A tryptophan on one helix of this PIN domain-containing protein lies among the aromatic side chains of a nanobody designed against it. Around it, the target offers more hydrophobic surface and a rim of mostly acidic residues.

Target sequence: MKVVLDTNIFISGWLWDGRPDQILKLGEIGEINVCASEELLTELAITLSQKKFKLKLQSWGFEVHNLMDGIRNSVEIYSIPKRYFPELRDPNDGIILATAIASQADYIITGDRDLLTLENYENIPILTAIDFLNIYFPGI

Starting nanobody: QVQLQESGGGLVQAGGSLRLSCAASGNGYTIDNAGWYRQAPGKEREFVAAIIHFGITEYADSVKGRFTISRDNAKNTVYLQMNSLKPEDTAVYYCASSFGRYWGQGTQVTVSS

Modelled complex:
């Protein structure tokens, strides 16, 4: 099962306990195959570099580059074409869709309301972490 | 309620080894993002090691090459293997998880010269 994660799923899964934490666990143990692109990973690194996230990481001895090196060794990275998505207000949301298409992902997992409003894109369902877990991993 | 329980502390001679364990229990909690901290008498608590999702680890400079953090998902347990122990490693060692949301009560490690 191939999935593309919104950058906020990574951040929440590392820094807080909750549904995103459970998603990252499934990726780590190989129950799901996490797919990314260099553009997606760049967006993640920029977001983690915000003061509030950076300070929380540093309190546990981590720098942003440590996390980025580690995640690159753990996900499948795909090349994405430049592509226009007229349905989207934020062009950064287009990176998630393009990554999902290029990887032939089975699902997109996000908390972004603009993406969730689409419900699916090119037959790729778009779900919250809680809905994905309740449907496919109900014992968690 | 989630509980973290440390074990494996004790008295050891300099150059020796100890293995600390941190077992998580309660509310179906799985220990994923975890770390070890230590506090010597009269000092502030300091970071020792952490492991987070995807097995990403980090260590304090003072313990790099001597200490190894690991996780056993089947046992819901995080370990700290401490080799080449020095008197400076004497402290109460605390397990923490979820970036400090949960803490154990601590286990004493004493390294004699």
């Amino acid at each position: 099962m191939k999935v593309v994660l919104d950058t906020n799923i990574f951040i929440s899964g590392w820094l807080w306990d909750g549904r995103p934490d459970q998603i990252l666990k499934l990726g780590e143990i190989g129950e799901i195959n996490v797919c990314a692109s260099e553009e997606l990973l760049t967006e993640l690194a920029i977001t983690l570099s915000q003061k509030k996230f950076k300070l929380k990481l540093q309190s546990w001895g981590f720098e942003v580059h440590n996390l980025m090196d580690g995640i690159r060794n753990s996900v499948e990275i795909y090349s994405i074409p430049k592509r226009y998505f007229p349905e989207l207000r934020d062009p950064n949301d287009g990176i998630i869709l393009a990554t999902a298409i290029a990887s032939q992902a089975d699902y997109i997992i996000t908390g972004d309301r603009d993406l969730l409003t689409l419900e699916n894109y090119e037959n790729i369902p778009i779900l919250t972490a809680i809905d994905f877990l309740n449907i496919y991993f109900p014992g968690i | 309620q989630v509980q973290l329980q440390e074990s494996g502390g004790g008295l050891v001679q300099a150059g020796g080894s100890l293995r600390l364990s941190c077992a998580a229990s309660g509310n179906g909690y799985t220990i994923d993002n975890a770390g070890w901290y230590r506090q010597a008498p009269g000092k502030e608590r300091e970071f020792v090691a952490a492991i987070i999702h995807f097995g990403i680890t980090e260590y304090a400079d003072s313990v790099k090459g001597r200490f190894t953090i690991s996780r056993d998902n089947a046992k819901n347990t995080v370990y700290l293997q401490m080799n080449s122990l020095k008197p400076e490693d004497t402290a109460v060692y605390y397990c923490a998880s979820s970036f400090g949301r949960y803490w154990g009560q601590g286990t004493q490690v004493t390294v004699s010269s």

That tryptophan is the target's Trp60, and it meets the binder's Tyr37, Phe47, Ala50 and Phe99. The binder's CDR2 covers target Trp14 and the neighboring helices, while CDR1 and CDR3 approach target Asp17, Asp21 and Lys25. Numbering runs sequentially along each chain, without an antibody scheme. All structures and outcomes here come from computer prediction, not measurement.

## Ala50→Thr

What does Ala50→Thr do in the binder's CDR2?

Result: It is predicted to be deleterious. Alanine rests against target Trp60 and Phe62. Threonine keeps both contacts and adds a hydrogen bond to the Trp60 backbone, but binder Ile52 loses target Leu67. The branched side chain may disturb nearby packing.

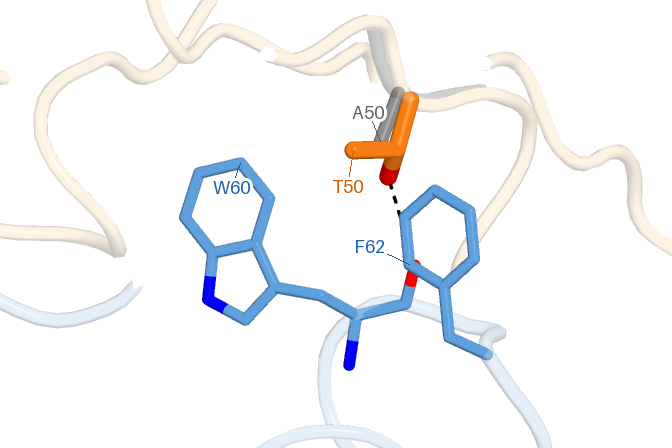
Binder Ala50→Thr, with the old side chain in gray, the new one in orange, and target Trp60 and Phe62 in blue. The close-ups each come from a single predicted structure, whose polar contacts are dashed; some don't hold up in repeat predictions, and the text doesn't count them.

## Phe54→Ile

How does Phe54→Ile, which trades a CDR2 ring for a branched chain, fare?

Result: The mutant is expected to be a far weaker binder. Phenylalanine nestles among target Trp14, Leu24, Gly27, Glu28, Ile71 and Ser74. With isoleucine, the nanobody cannot be placed reliably, so its contacts are unknown. The pocket plausibly prefers a broad, flat ring.

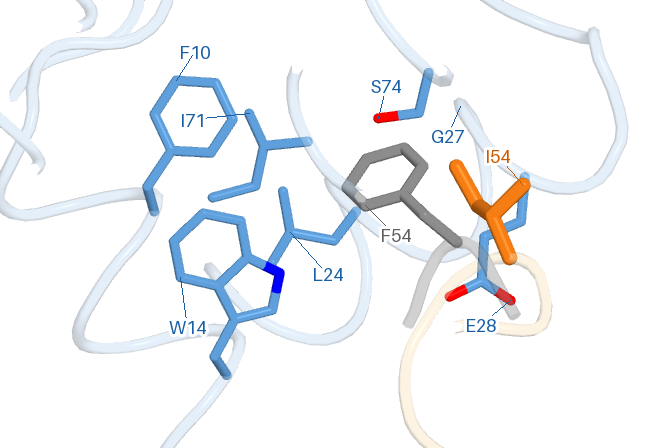
Binder Phe54→Ile, with target residues including Trp14, Leu24, Glu28 and Ile71.

## Asn33→Lys

What happens when Asn33→Lys puts a positive charge in CDR1?

Result: This substitution is predicted to be beneficial, and the mutant becomes the baseline, the design that later ones are built on and compared with. Asparagine hydrogen-bonds to the backbone of target Gly13 and Trp14. Lysine bonds to the backbone of Gly13 and Trp16, still lies against Trp14, and adds salt bridges to target Asp17 and Asp21. Pairing with those acids probably explains the gain.

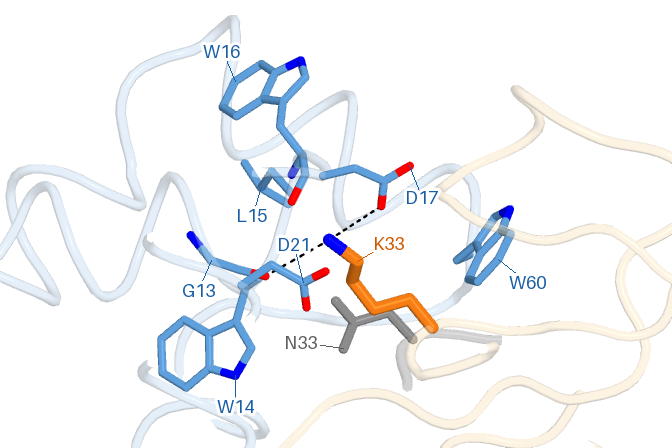
Binder Asn33→Lys, with target Gly13 through Asp17, Asp21 and Trp60.

## Ser98→Leu

Does Ser98→Leu in CDR3 make a difference?

Result: The prediction is neutral, so serine stays. Its hydrogen bond to target Asp17 gives way to a simple contact from leucine. Salt bridges from binder Arg101 to target Asp17 and from binder Asp32 to target Lys25 also disappear, suggesting that these polar links contribute little or that the new contact offsets them.

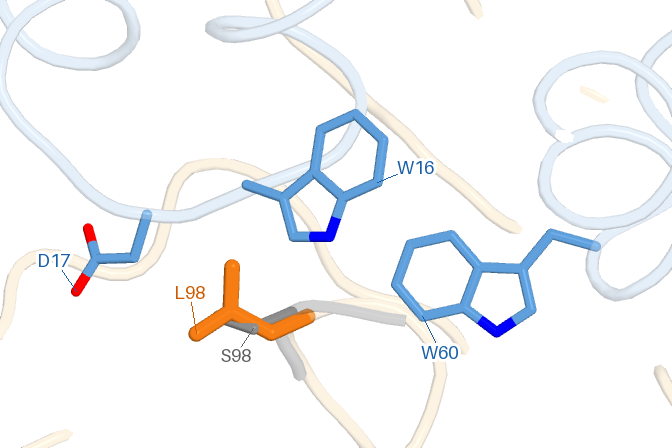
Binder Ser98→Leu beside target Trp16, Asp17 and Trp60.

## Ala34→Tyr

What comes of a much larger CDR1 side chain, Ala34→Tyr?

Result: The mutant is about level with the baseline by the score and is not kept. Tyrosine, like alanine, only grazes target Trp60, so the extra ring finds little to engage.

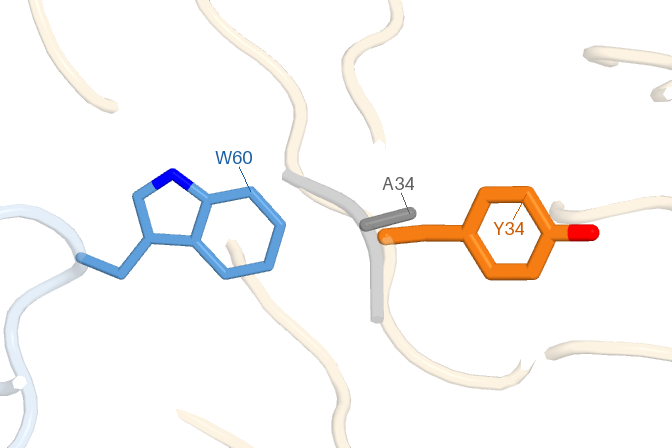
Binder Ala34→Tyr near target Trp60.

## Ile52→Tyr

How does CDR2 respond to an added aromatic, Ile52→Tyr?

Result: A weaker binder is expected. Isoleucine touches target Trp14, Phe62 and Leu67, whereas tyrosine misses Leu67. Binder Phe54 also loses target Leu24 and Ile71, so the larger ring may push the loop out of its fit.

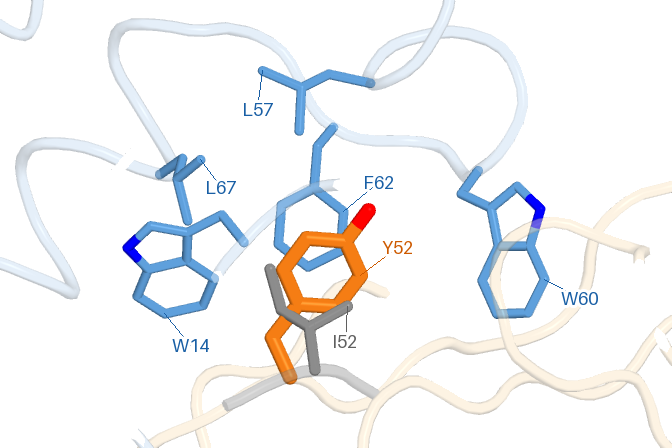
Binder Ile52→Tyr among target Trp14, Leu57, Trp60, Phe62 and Leu67.

## Ser97→Asp

What is the effect of an acid in CDR3, Ser97→Asp?

Result: By the score, the mutant is inferior. Serine brushes target Trp60, while aspartate makes no lasting target contact. Binder Tyr37 loses its packing against Trp60, and binder Phe99 loses target Lys56. An unpaired charge may unsettle this aromatic cluster.

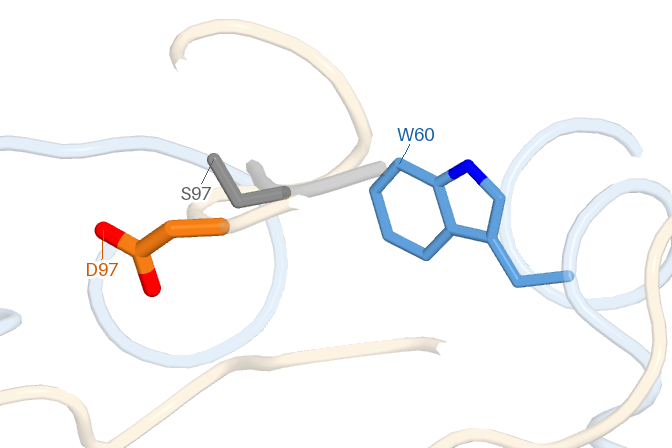
Binder Ser97→Asp with target Trp60.

## Gly35→Arg

What if Gly35→Arg puts a long side chain where CDR1 has none?

Result: The substitution is predicted to be deleterious. Glycine scarcely reaches target Trp60, while arginine lies against it and hydrogen-bonds to the backbone of target Ser59. However, binder Tyr37 and Phe47 both lose their hold on Trp60. Arginine seems to displace better partners.

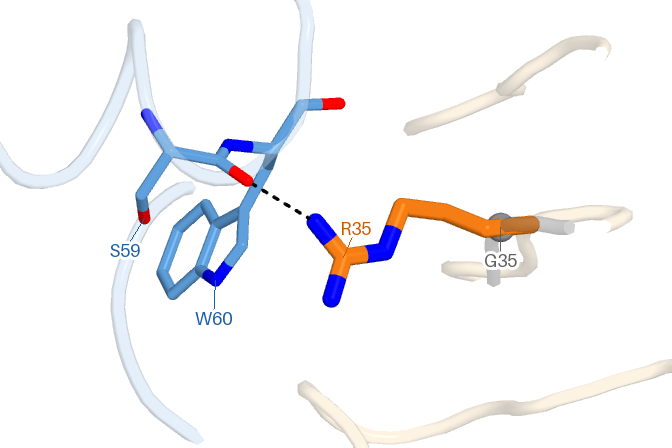
Binder Gly35→Arg next to target Ser59 and Trp60.

## Asp32→Asn

How does removing a CDR1 charge with Asp32→Asn play out?

Result: The mutant is expected to be a stronger binder, and the baseline now carries Asp32→Asn + Asn33→Lys. Aspartate forms a salt bridge with target Lys25 but sits close to the negative charge of target Asp21. Asparagine hydrogen-bonds to both. Relief from repulsion likely outweighs the lost salt bridge.

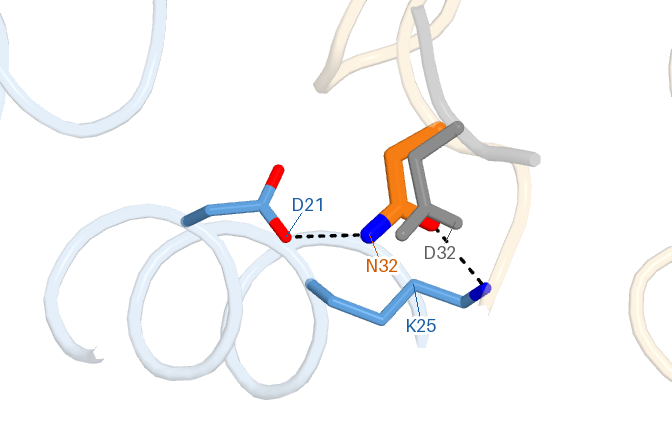
Binder Asp32→Asn with target Asp21 and Lys25.

## Ile56→Lys

What does a positive charge do in CDR2, through Ile56→Lys?

Result: This mutant is inferior to the baseline by the score. Isoleucine covers target Trp14, Phe62, Leu67 and Gly70. Lysine touches only target Asn66 and Gly70, probably because its charged tip is poorly suited to the hydrophobic patch.

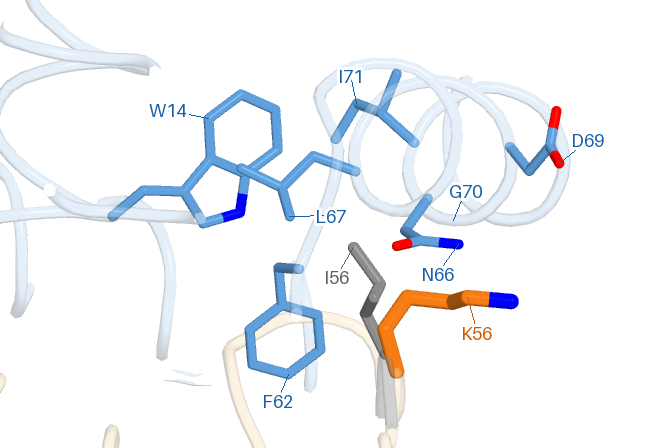
Binder Ile56→Lys, with target residues including Trp14, Phe62, Asn66, Leu67 and Gly70.

## Lys33→Ser

How does a small polar residue compare in Lys33→Ser?

Result: It is predicted to be strongly deleterious. Serine contacts target Trp60 but gives up lysine's salt bridges to target Asp17 and Asp21, along with its backbone hydrogen bonds. Binder His53 also loses target Trp14. Since asparagine trails lysine too, this position appears to need reach and positive charge.

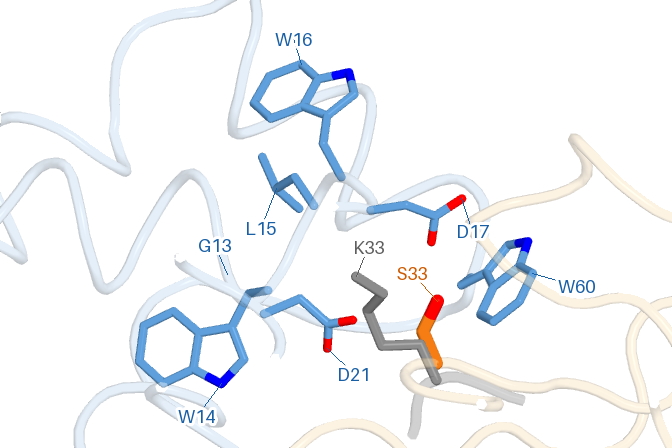
Binder Lys33→Ser, with target Gly13 through Asp17, Asp21 and Trp60.

## Tyr29→Ser

Does shrinking a CDR1 residue with Tyr29→Ser matter?

Result: It is predicted to be neutral, and the baseline stands. Tyrosine skims target Asp17, and serine is just as loosely in touch with target Asp21. The position looks peripheral.

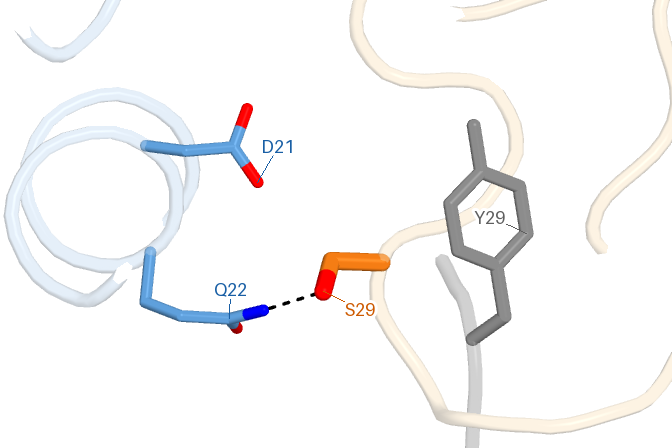
Binder Tyr29→Ser near target Asp21 and Gln22, with the old binder overlaid on the new pose.

## Ala34→Leu

What about aliphatic bulk in CDR1, Ala34→Leu?

Result: The score is essentially unchanged, and alanine is retained. Both residues make only glancing contact with target Trp60. Binder Lys33 and Ile52 gain contact with that ring, while binder Phe47 loses target Gly61. As with tyrosine, extra size seems tolerated but unrewarded.

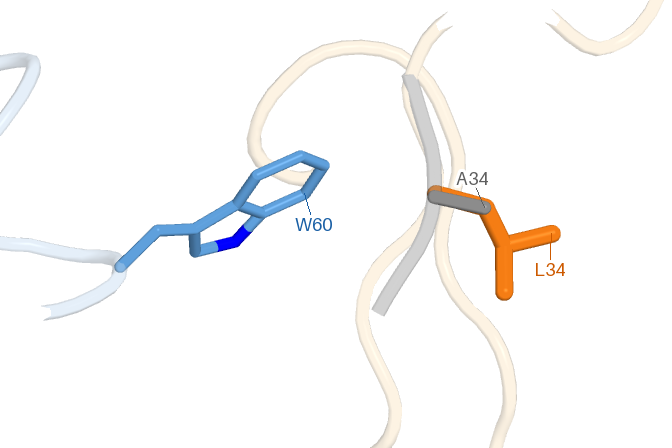
Binder Ala34→Leu near target Trp60.

## Phe54→Ala

What follows when Phe54→Ala cuts the ring back to a methyl group?

Result: The mutant is expected to be a weaker binder. Alanine keeps the backbone hydrogen bond to target Glu28 but loses all the ring's packing, including that with target Trp14, Leu24 and Ile71. The larger isoleucine costs more against its own baseline, so shape probably matters as well as volume.

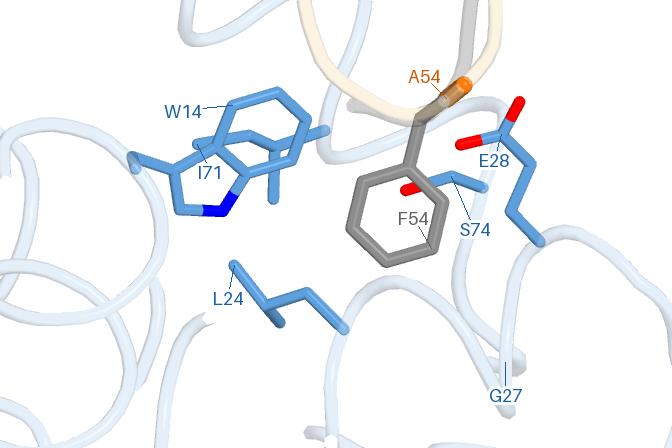
Binder Phe54→Ala among target Trp14, Leu24, Gly27, Glu28, Ile71 and Ser74.

## Gly100→Val

How does CDR3 take a branched side chain, Gly100→Val?

Result: The substitution is predicted to be deleterious. Glycine lightly touches target Trp60, and valine has no consistent target contact. The contacts do not explain the drop, though the loop may need glycine's backbone freedom.

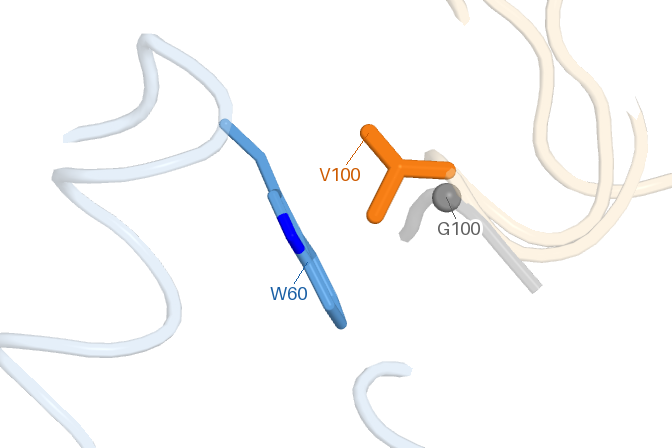
Binder Gly100→Val with target Trp60.

## What the target wants

The best design is Asp32→Asn + Asn33→Lys, far superior to the starting nanobody by the score and with a confidently predicted interface.

Final sequence: QVQLQESGGGLVQAGGSLRLSCAASGNGYTINKAGWYRQAPGKEREFVAAIIHFGITEYADSVKGRFTISRDNAKNTVYLQMNSLKPEDTAVYYCASSFGRYWGQGTQVTVSS

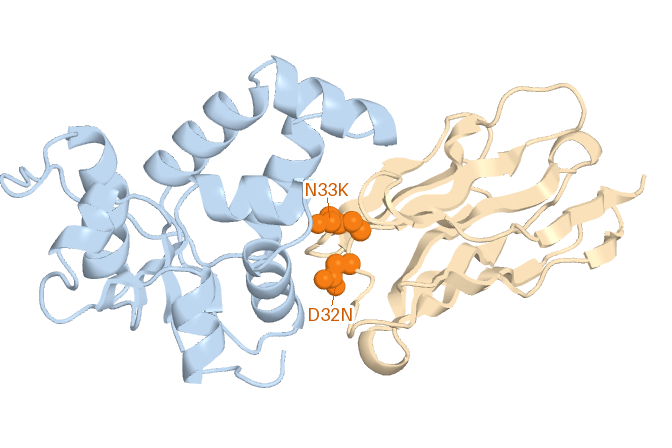
The whole final complex, with the target in pale blue, the binder in pale orange, and binder Asn32 and Lys33 as orange spheres.

At the acidic rim, the predictions favor matching the local charge. Binder position 33 does best with a long, positive side chain that reaches target Asp17 and Asp21. Position 32 does better with a neutral amide, able to bond to both target Asp21 and Lys25, than with an acid.

On the hydrophobic surface around target Trp14, they favor an aromatic ring at binder position 54 and isoleucines at 52 and 56, with binder His53 linking that surface to target Asp21. Around target Trp60, they favor keeping binder Tyr37, Phe47 and Phe99 in contact, with small residues at 35, 50, 97 and 100. Binder positions 29, 34 and 98 tolerate the substitutions tried, without gain.

The predictions disfavor removing the ring at binder position 54, adding charge at 56 or 97, and adding bulk at 35, 50, 52 or 100. A new hydrogen bond, as at 35 or 50, appears to be a poor trade when existing packing is lost.